# A minibinder against a Lactobacillus M1 aminopeptidase

A phenylalanine on a helix, with acidic and aliphatic side chains around it, marked this site on an M1 family aminopeptidase from Lactobacillus. The binder was a 64-residue miniprotein that met it mainly with two helices.

Target sequence, possibly one domain of the enzyme: MASNKFKVSSTKVNGIKINNYYYAGKSAKIYNQLAKQTAVDSIKLFTKKYGPYPYFELDLTESPFGSDTGGMEYSGLEDTFARKKAASKEDYDSVIENVSHEVAHQWFFNTVGNDEYTEPWLDEGMAEFSEDIIFDLCPINKIPKKYDETDTAYNGGKSFYSLLRYLMGEKKFDQAMWDYYQTYYLKQATGKDFIAIIKKHDNSKAVNDLIKRYISPKYLQ

Starting binder: SSSGRSARERRRIRESVVRRLMPIMFSPDISDEDRADLLAAMIQYLLNYGDFELLGELLAAVSQ

Here is the predicted structure of the unmutated complex.
Amino acid sequence: MASNKFKVSSTKVNGIKINNYYYAGKSAKIYNQLAKQTAVDSIKLFTKKYGPYPYFELDLTESPFGSDTGGMEYSGLEDTFARKKAASKEDYDSVIENVSHEVAHQWFFNTVGNDEYTEPWLDEGMAEFSEDIIFDLCPINKIPKKYDETDTAYNGGKSFYSLLRYLMGEKKFDQAMWDYYQTYYLKQATGKDFIAIIKKHDNSKAVNDLIKRYISPKYLQ
Amino acid sequence: SSSGRSARERRRIRESVVRRLMPIMFSPDISDEDRADLLAAMIQYLLNYGDFELLGELLAAVSQ
């Protein structure tokens, strides 16, 4: 058995039990408390922005490699992939970033499923965008001069959602995201499914141009 | 910068970190030693990023 290294800390929010499994160690209690606060904040905010979480429990597990970042990570295939090294020992922003990202996947992948290998902009891009919501960021406030100068499609997914929100306006964007989440609640969705929901709420040339240039023209057919 | 974030965005991230650490600072669930360690860590964090305005706000808050 794991000797005496794993600890568990539990809390509850919106009727959801959060179990946080972490390694004992120096300052481990502070990182665990930060992870719990972030999970609570994320559940509250994503429930408001996207819709209710369908399960009664959420488990967060500190990875053995997470001690380098000081963060809490959910164990799993995608959760252990591409761990980032901390820039400093006080990597508290990475804890908030990682926990909010993993909680966002409970909405976008575990509740509304998709093929993450062919359309990672649906779940991974939305999870990265949801980190910005948690940080109360508004990272894009004007249209770039050239849409074609996006990041790679997978790394550019966050920018797509930020620009989409800017073009649609926050109210219309939030309504579309609620519609998407409710429509595909506990189901699988494709990129075409998501885009059809967006176009139902905003079929402007600007939005269609964004989809074509940041994601793919195939979704406009 | 390393993440492509603006100075304003980096400041907002630091504010978010401080906001979430402050309740921990006053939690009855940590020892006085852990509380002192957390305060030292928060000070060092803000010093590492040169955010003296937020550092001043932190110090004012904990001295009340």
């Amino acid at each position: 058995m794991a000797s005496n290294k794993f600890k568990v800390s539990s809390t509850k929010v919106n009727g959801i039990k959060i179990n946080n499994y972490y390694y004992a160690g120096k300052s481990a209690k502070i990182y665990n408390q930060l992870a719990k606060q972030t999970a609570v904040d994320s559940i509250k905010l994503f429930t408001k922005k996207y819709g209710p979480y369908p399960y009664f429990e959420l488990d967060l597990t500190e990875s053995p490699f997470g001690s380098d970042t000081g963060g809490m990570e959910y164990s799993g295939l995608e959760d252990t992939f591409a761990r980032k090294k901390a820039a400093s020992k006080e990597d508290y922003d990475s804890v908030i970033e990682n926990v909010s990202h993993e909680v966002a996947h409970q909405w976008f992948f575990n509740t509304v499923g998709n093929d993450e290998y062919t359309e990672p902009w649906l779940d991974e891009g939305m999870a990265e965008f949801s980190e910005d919501i948690i940080f109360d960021l508004c990272p894009i406030n004007k249209i770039p001069k050239k849409y074609d100068e996006t990041d790679t499609a997978y790394n550019g997914g966050k920018s797509f959602y930020s620009l989409l929100r800017y073009l649609m306006g926050e109210k219309k964007f939030d309504q579309a995201m609620w519609d998407y989440y409710q429509t595909y609640y506990l189901k699988q969705a494709t990129g075409k499914d998501f885009i059809a929901i967006i176009k139902k709420h905003d079929n402007s040339k600007a939005v269609n141009d964004l989809i074509k240039r940041y994601i793919s023209p195939k979704y406009l057919q | 910068s390393s993440s492509g974030r603006s100075a304003r965005e980096r400041r907002r991230i630091r504010e978010s970190v401080v906001r979430r650490l402050m309740p921990i600072m006053f939690s009855p669930d940590i020892s006085d030693e852990d509380r002192a360690d957390l305060l030292a860590a928060m000070i060092q964090y803000l010093l590492n990023y040169g955010d003296f305005e937020l550092l001043g706000e932190l110090l004012a808050a904990v001295s009340q």

All structures and binding effects here were computed, and none was measured. Each mutant was built on the best design so far, called the baseline, and compared with it.

At the start, the binder's first helix ran from the target's Leu137, past that phenylalanine, Phe135, to Tyr92 and Leu34. Binder Arg5, Arg12 and Arg20 formed salt bridges with target Asp132, Asp136 and Asp41, respectively. The second helix rested against target Ile30 and Tyr92.

## The first helix and its surroundings

The first mutant combined R12H, R20D, D29Y and I30L. Binder Arg12 had paired with target Asp136 and packed on Leu137, while Arg20 had paired with Asp41 and hydrogen-bonded to the Ile134 backbone. In the binder's loop, Asp29 had grazed target Gln33 and Ile30 had made no lasting contact. Against the target, this form was predicted to perform far worse than the baseline. No reliable pose emerged. Replacing the arginines and putting an acid near target Asp41 was a plausible cause, but the edits could not be separated.

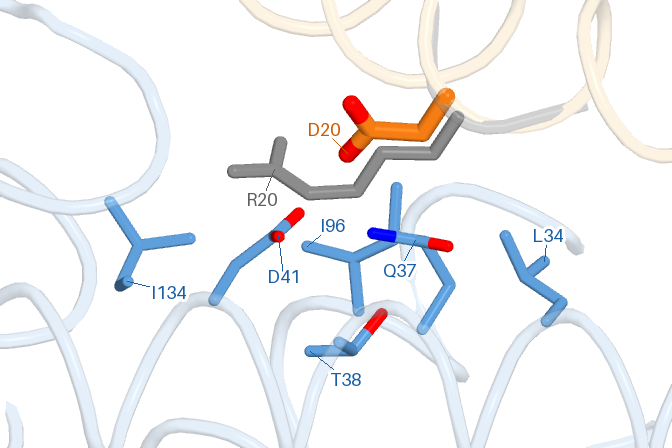
R20D overlaid on the earlier pose, with the old side chain in gray, the new one in orange and target residues, including Gln37, Asp41 and Ile134, in blue. Only one of the repeated predictions is pictured each time, with dashes for its possible hydrogen bonds; the discussion ignores those that don't recur across predictions.

Q44N shortened a glutamine on the binder's second helix that had no regular partner on the target. The computed result was essentially no change from the baseline. Asn44 found no partner either, which probably explained the indifference, and the edit was not kept.

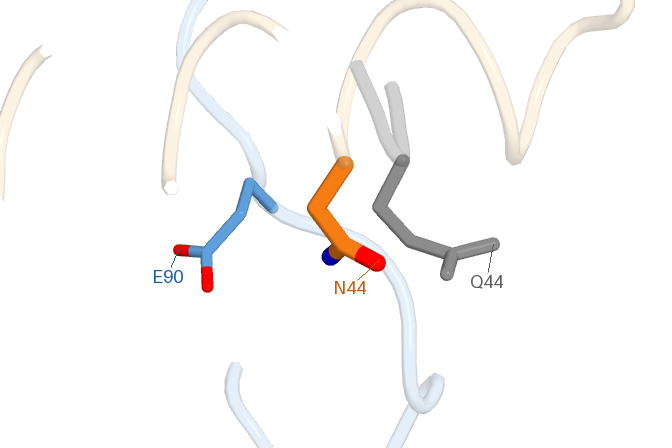
Q44N beside target Glu90.

P23V replaced a proline in the binder's first helix that had made no consistent contact. In the prediction, it seemed to hurt binding badly. The complex could not be placed with confidence, and the contacts offered no explanation.

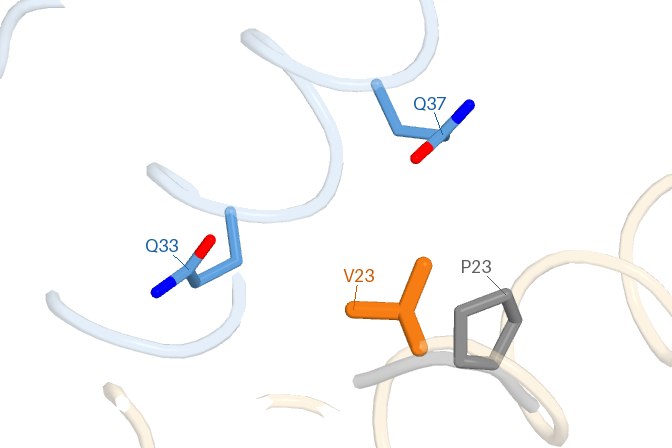
P23V overlaid on the earlier pose, near target Gln33 and Gln37.

E9W and I24T came together. Binder Glu9 had leaned on target Leu137, and Ile24 on Gln33 and Leu34. The target was expected to find this mutant a much looser partner. There was no dependable pose to inspect. Tryptophan may have been too bulky, or threonine too small and polar to cover target Leu34.

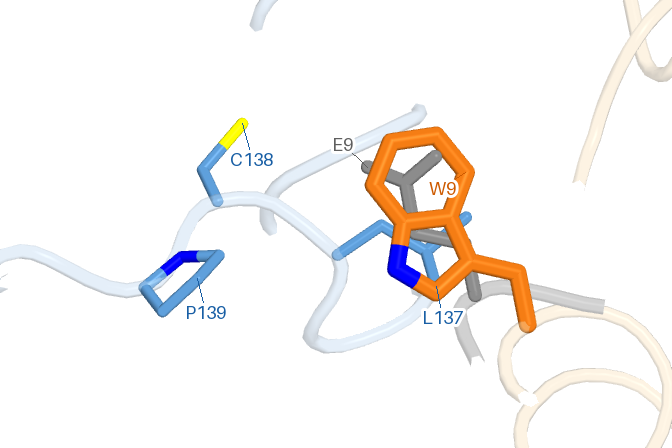
E9W with target Leu137, Cys138 and Pro139.

D29E lengthened the binder loop residue that had brushed target Gln33. Given this edit, the model expected binding to be about unaltered. Glu29 reached a salt bridge with target Lys36, but such pairs at an interface's rim compete with water and may add little. The baseline stood.

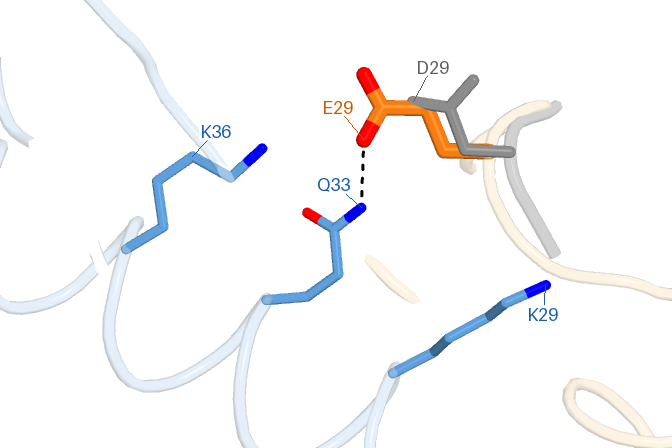
D29E with target Lys29, Gln33 and Lys36.

R20Y changed the binder arginine that, besides its bonds to target Asp41 and Ile134, had packed on Gln37 and Ile96. This form was predicted to perform on a par with the baseline. Tyr20 hydrogen-bonded to Asp41, kept the packing and added target Thr38 and Phe135. The binder shifted, so that its Arg8 took over target Asp132 from Arg5 and its Glu9 left target Leu137. A large side chain with a hydrogen-bond donor apparently could serve here without a charge. Arginine was retained.

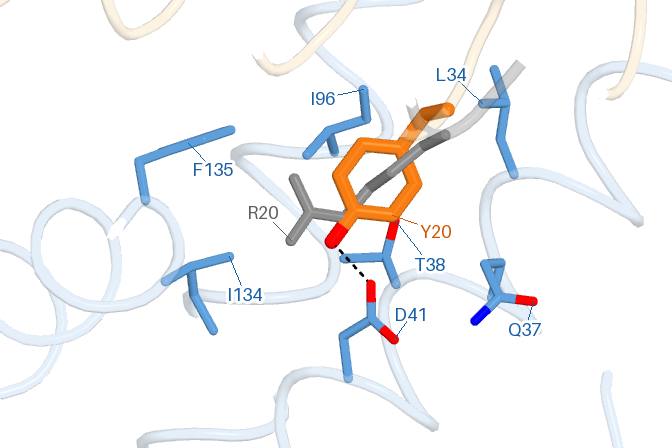
R20Y among target Gln37, Thr38, Asp41, Ile96 and Phe135.

## The faces against target Phe135 and Ile30

The next mutant carried S3E, S6T, I13V and I30Q. Binder Ile13 had packed on target Asp93, Phe135 and Leu137, while the other edited residues had no stable contacts. The prediction was an improvement on the baseline. Val13 kept Asp93 and Phe135 but released Leu137, and binder Gln30 hydrogen-bonded to target Gln33. Binder Arg5 gained a salt bridge with target Glu97, while Glu3 and Thr6 stayed unengaged. The new polar contacts or a closer fit around valine may have helped, though no edit was isolated. All four entered the baseline.

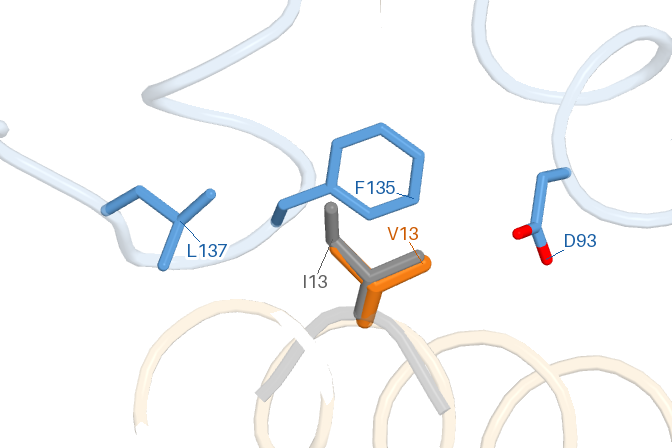
I13V against target Asp93, Phe135 and Leu137.

L38I was paired with Q44N on the binder's second helix. Leu38 had packed on target Ile30, and Gln44 had no steady partner. The pair seemed to help predicted binding. Ile38 only skimmed target Ile30 and Gln33, and Asn44 remained free, but binder Ile24 gained packing on target Gln37. A small resettling of the helices was a possible reason. The earlier neutrality of Q44N pointed toward L38I, although that test had used a different baseline. Both edits were carried forward.

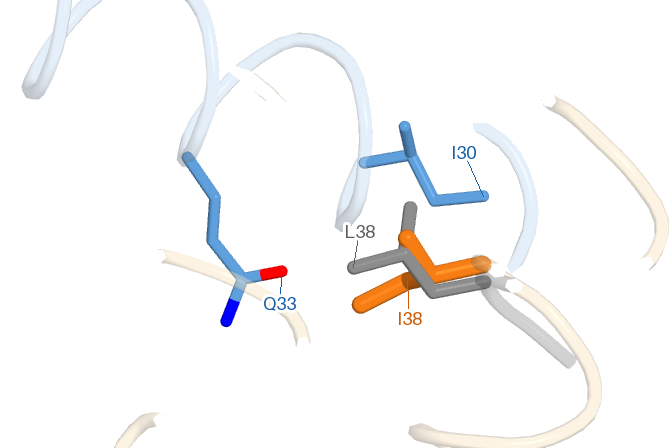
L38I next to target Ile30 and Gln33.

S16L enlarged a binder serine that had sat against target Phe135. The target was predicted to find this a far looser partner. Leu16 touched target Ile96 and Ile134 as well as Phe135, but binder Arg20 lost Ile96, picking up Leu34 and Thr38, and binder Ile24 lost Gln37. The leucine probably took space that the arginine had been using, so its extra hydrophobic contact came at the expense of a neighbor's fit.

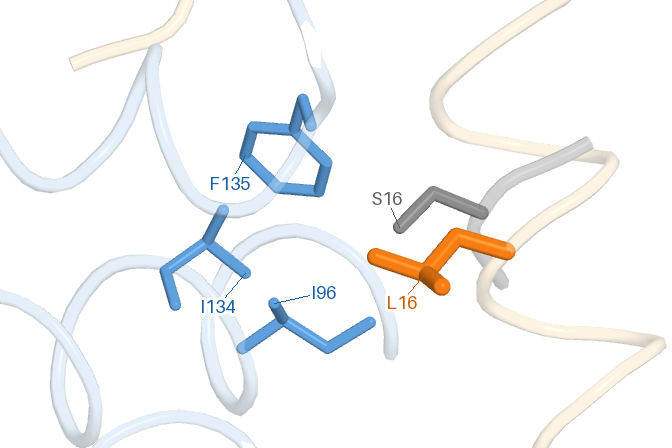
S16L with target Ile96, Ile134 and Phe135.

## Around the turn between the helices

D34E lengthened a binder aspartate that had packed on target Lys29 and formed a salt bridge with it. The model expected largely unaltered binding. Glu34 kept the bridge without the packing, suggesting that either acid could reach this flexible lysine. Aspartate stayed.

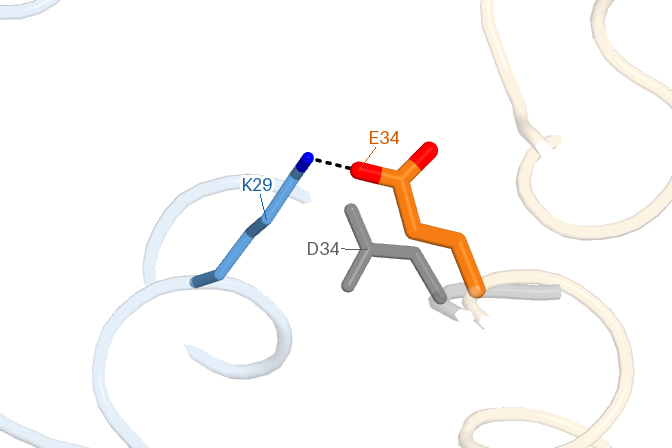
D34E facing target Lys29.

P23V was then tried on the current baseline, where binder Pro23 lightly touched target Gln37. This form was predicted to perform better than the baseline, and it was adopted. Val23 also only grazed Gln37, and the changes lay elsewhere. Binder Arg20, Ala41 and Tyr45 gained packing on target Leu34, Tyr92 and Asp93, respectively, while Arg12 and Arg20 lost some against their aspartate partners. Removing a proline may have let the helix seat differently, but any benefit depended on the surrounding sequence. The contacts did not explain why the same edit had fared so poorly on the starting design.

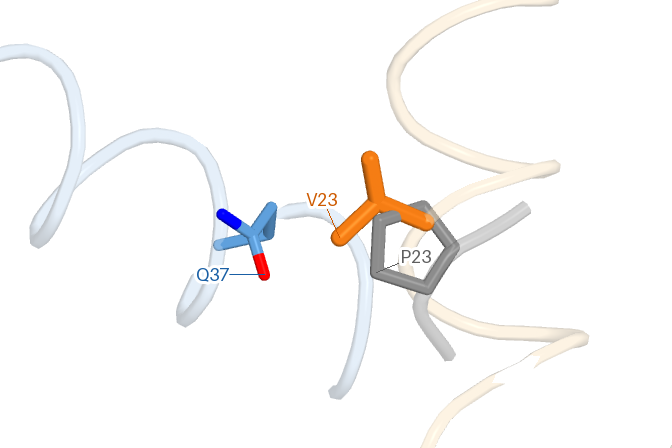
P23V beside target Gln37.

E3Q and E9N removed negative charges near the binder's amino terminus. Glu3 had been unengaged, and Glu9 had rested on target Leu137. The computed outcome was no real change from the baseline. Gln3 stayed free, while Asn9 kept Leu137 and hydrogen-bonded to the backbone of target Cys138. Binder Arg8 and Arg12 also reached Cys138, but Arg5 left target Phe135. Neither charge appeared essential, and the edits were not kept.

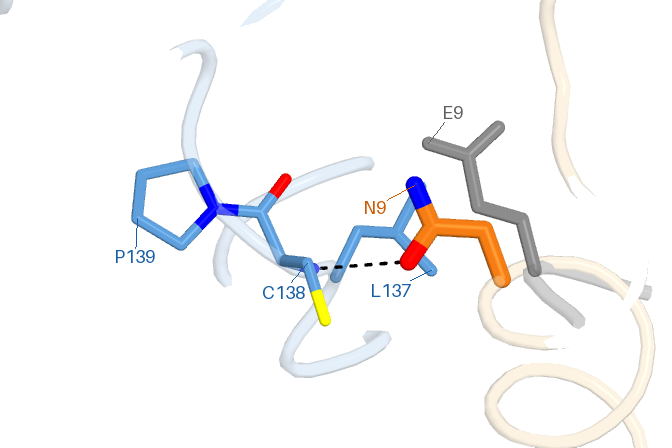
E9N with target Leu137, Cys138 and Pro139.

L21K came with Y49F. Binder Leu21 had packed on target Tyr92, and binder Tyr49 had lain against target Glu90 and hydrogen-bonded to Asp93. In the model, the pair seemed to hurt binding severely. Lys21 and Phe49 kept their packing partners, but the hydrogen bond went with the hydroxyl, and binder Ala41 lost target Tyr92. A charge in a hydrophobic patch, the missing bond or both could have been responsible.

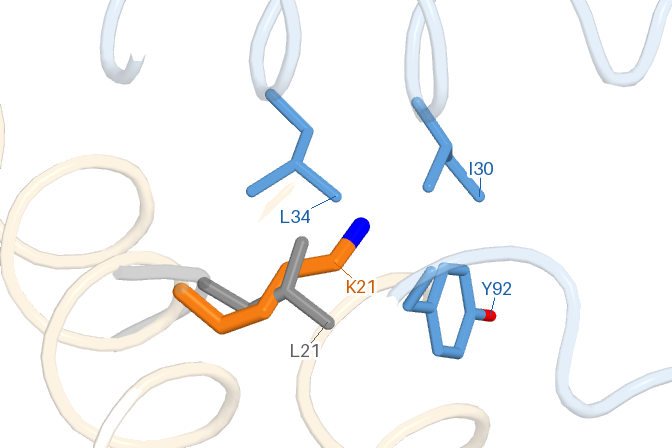
L21K near target Ile30, Leu34 and Tyr92.

## The amino-terminal end beside target Leu137

E9F put an aromatic ring in place of the binder glutamate that had packed on target Leu137. The target was expected to find this mutant a much looser partner. Phe9 still packed on Leu137, so the contacts did not account for the drop. Together with the tryptophan and asparagine mutants, it suggested that this position suited a polar side chain more than a large ring.

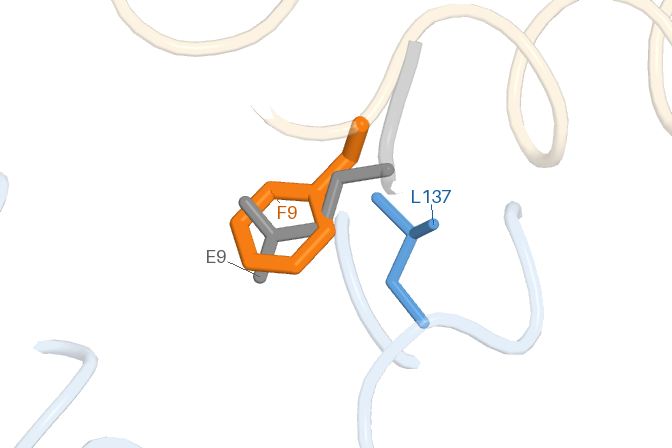
E9F beside target Leu137, with the old binder overlaid on the new pose.

Another mutant combined R5Q, E9P, S16D and Q30K. Binder Arg5 had bridged target Glu97 and Asp132 and packed on Phe135 and Leu137, despite lying near the like charge of Lys158. Binder Glu9 had touched target Leu137, Ser16 had touched Phe135, and Gln30 had grazed Gln33. The model expected greatly diminished binding. Gln5 held no steady contact, and Pro9 only brushed target Asp93. Asp16 stayed on Phe135, and Lys30 hydrogen-bonded to Gln33. The pose moved, with binder Tyr45 losing target Asp93 and Arg20 losing Gln37. Lost salt bridges, a proline in the helix and an acid against an aromatic ring were all possible causes.

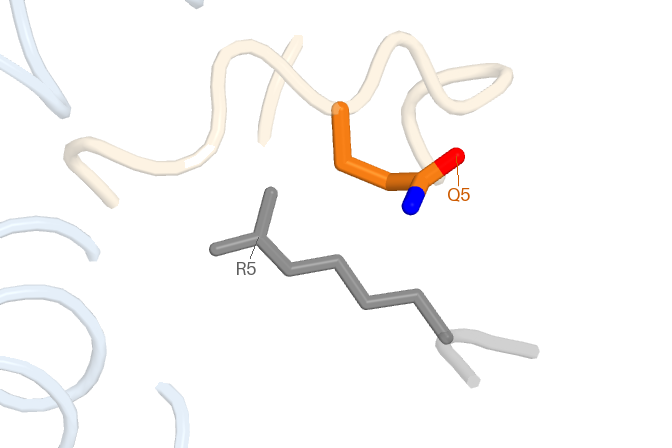
R5Q with the old binder overlaid on the new pose and no target residue near enough to draw.

## What the target wants

The best design overall carried S3E, S6T, I13V, P23V, I30Q, L38I and Q44N. It was predicted to bind far better than the start, with a confidently modelled interface.

Final binder: SSEGRTARERRRVRESVVRRLMVIMFSPDQSDEDRADILAAMINYLLNYGDFELLGELLAAVSQ

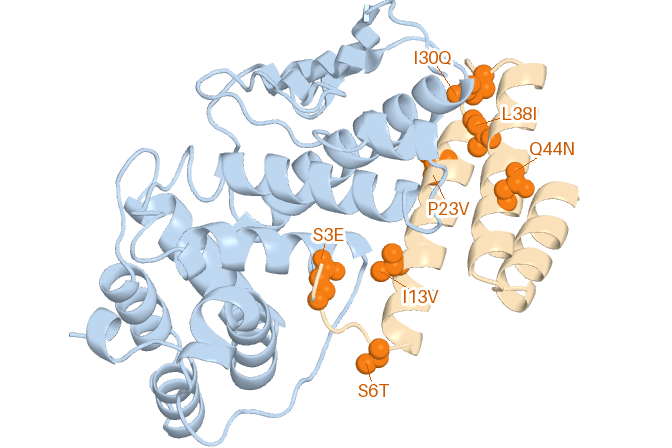
The final complex, with the target in pale blue, the binder in pale orange and the side chains that differ from the start as orange spheres.

The predictions favored a hydrophobic stripe flanked by partners for the target's acids. Binder Val13, Val17, Leu21 and Ile24 formed the stripe across target Phe135, Ile96, Tyr92 and Leu34, supported by Ile38 and Ala41. Arginines at binder positions 5 and 12 met target Glu97, Asp132 and Asp136, though neither was tested alone. Position 20 suited a large hydrogen-bond donor for target Asp41, either arginine or tyrosine. Binder Tyr45 and Tyr49 offered hydroxyls to target Asp93, and either acid at position 34 paired with target Lys29.

The predictions also favored a small residue at binder position 16 and a polar one at 9, and argued against leucine at the former or an aromatic ring at the latter. Evidence against an acid at 20, a charge at 21, threonine at 24 and phenylalanine at 49 came only from combined edits. Valine at 23 was favored only after other edits were in place, so its predicted benefit should not be assumed in another sequence.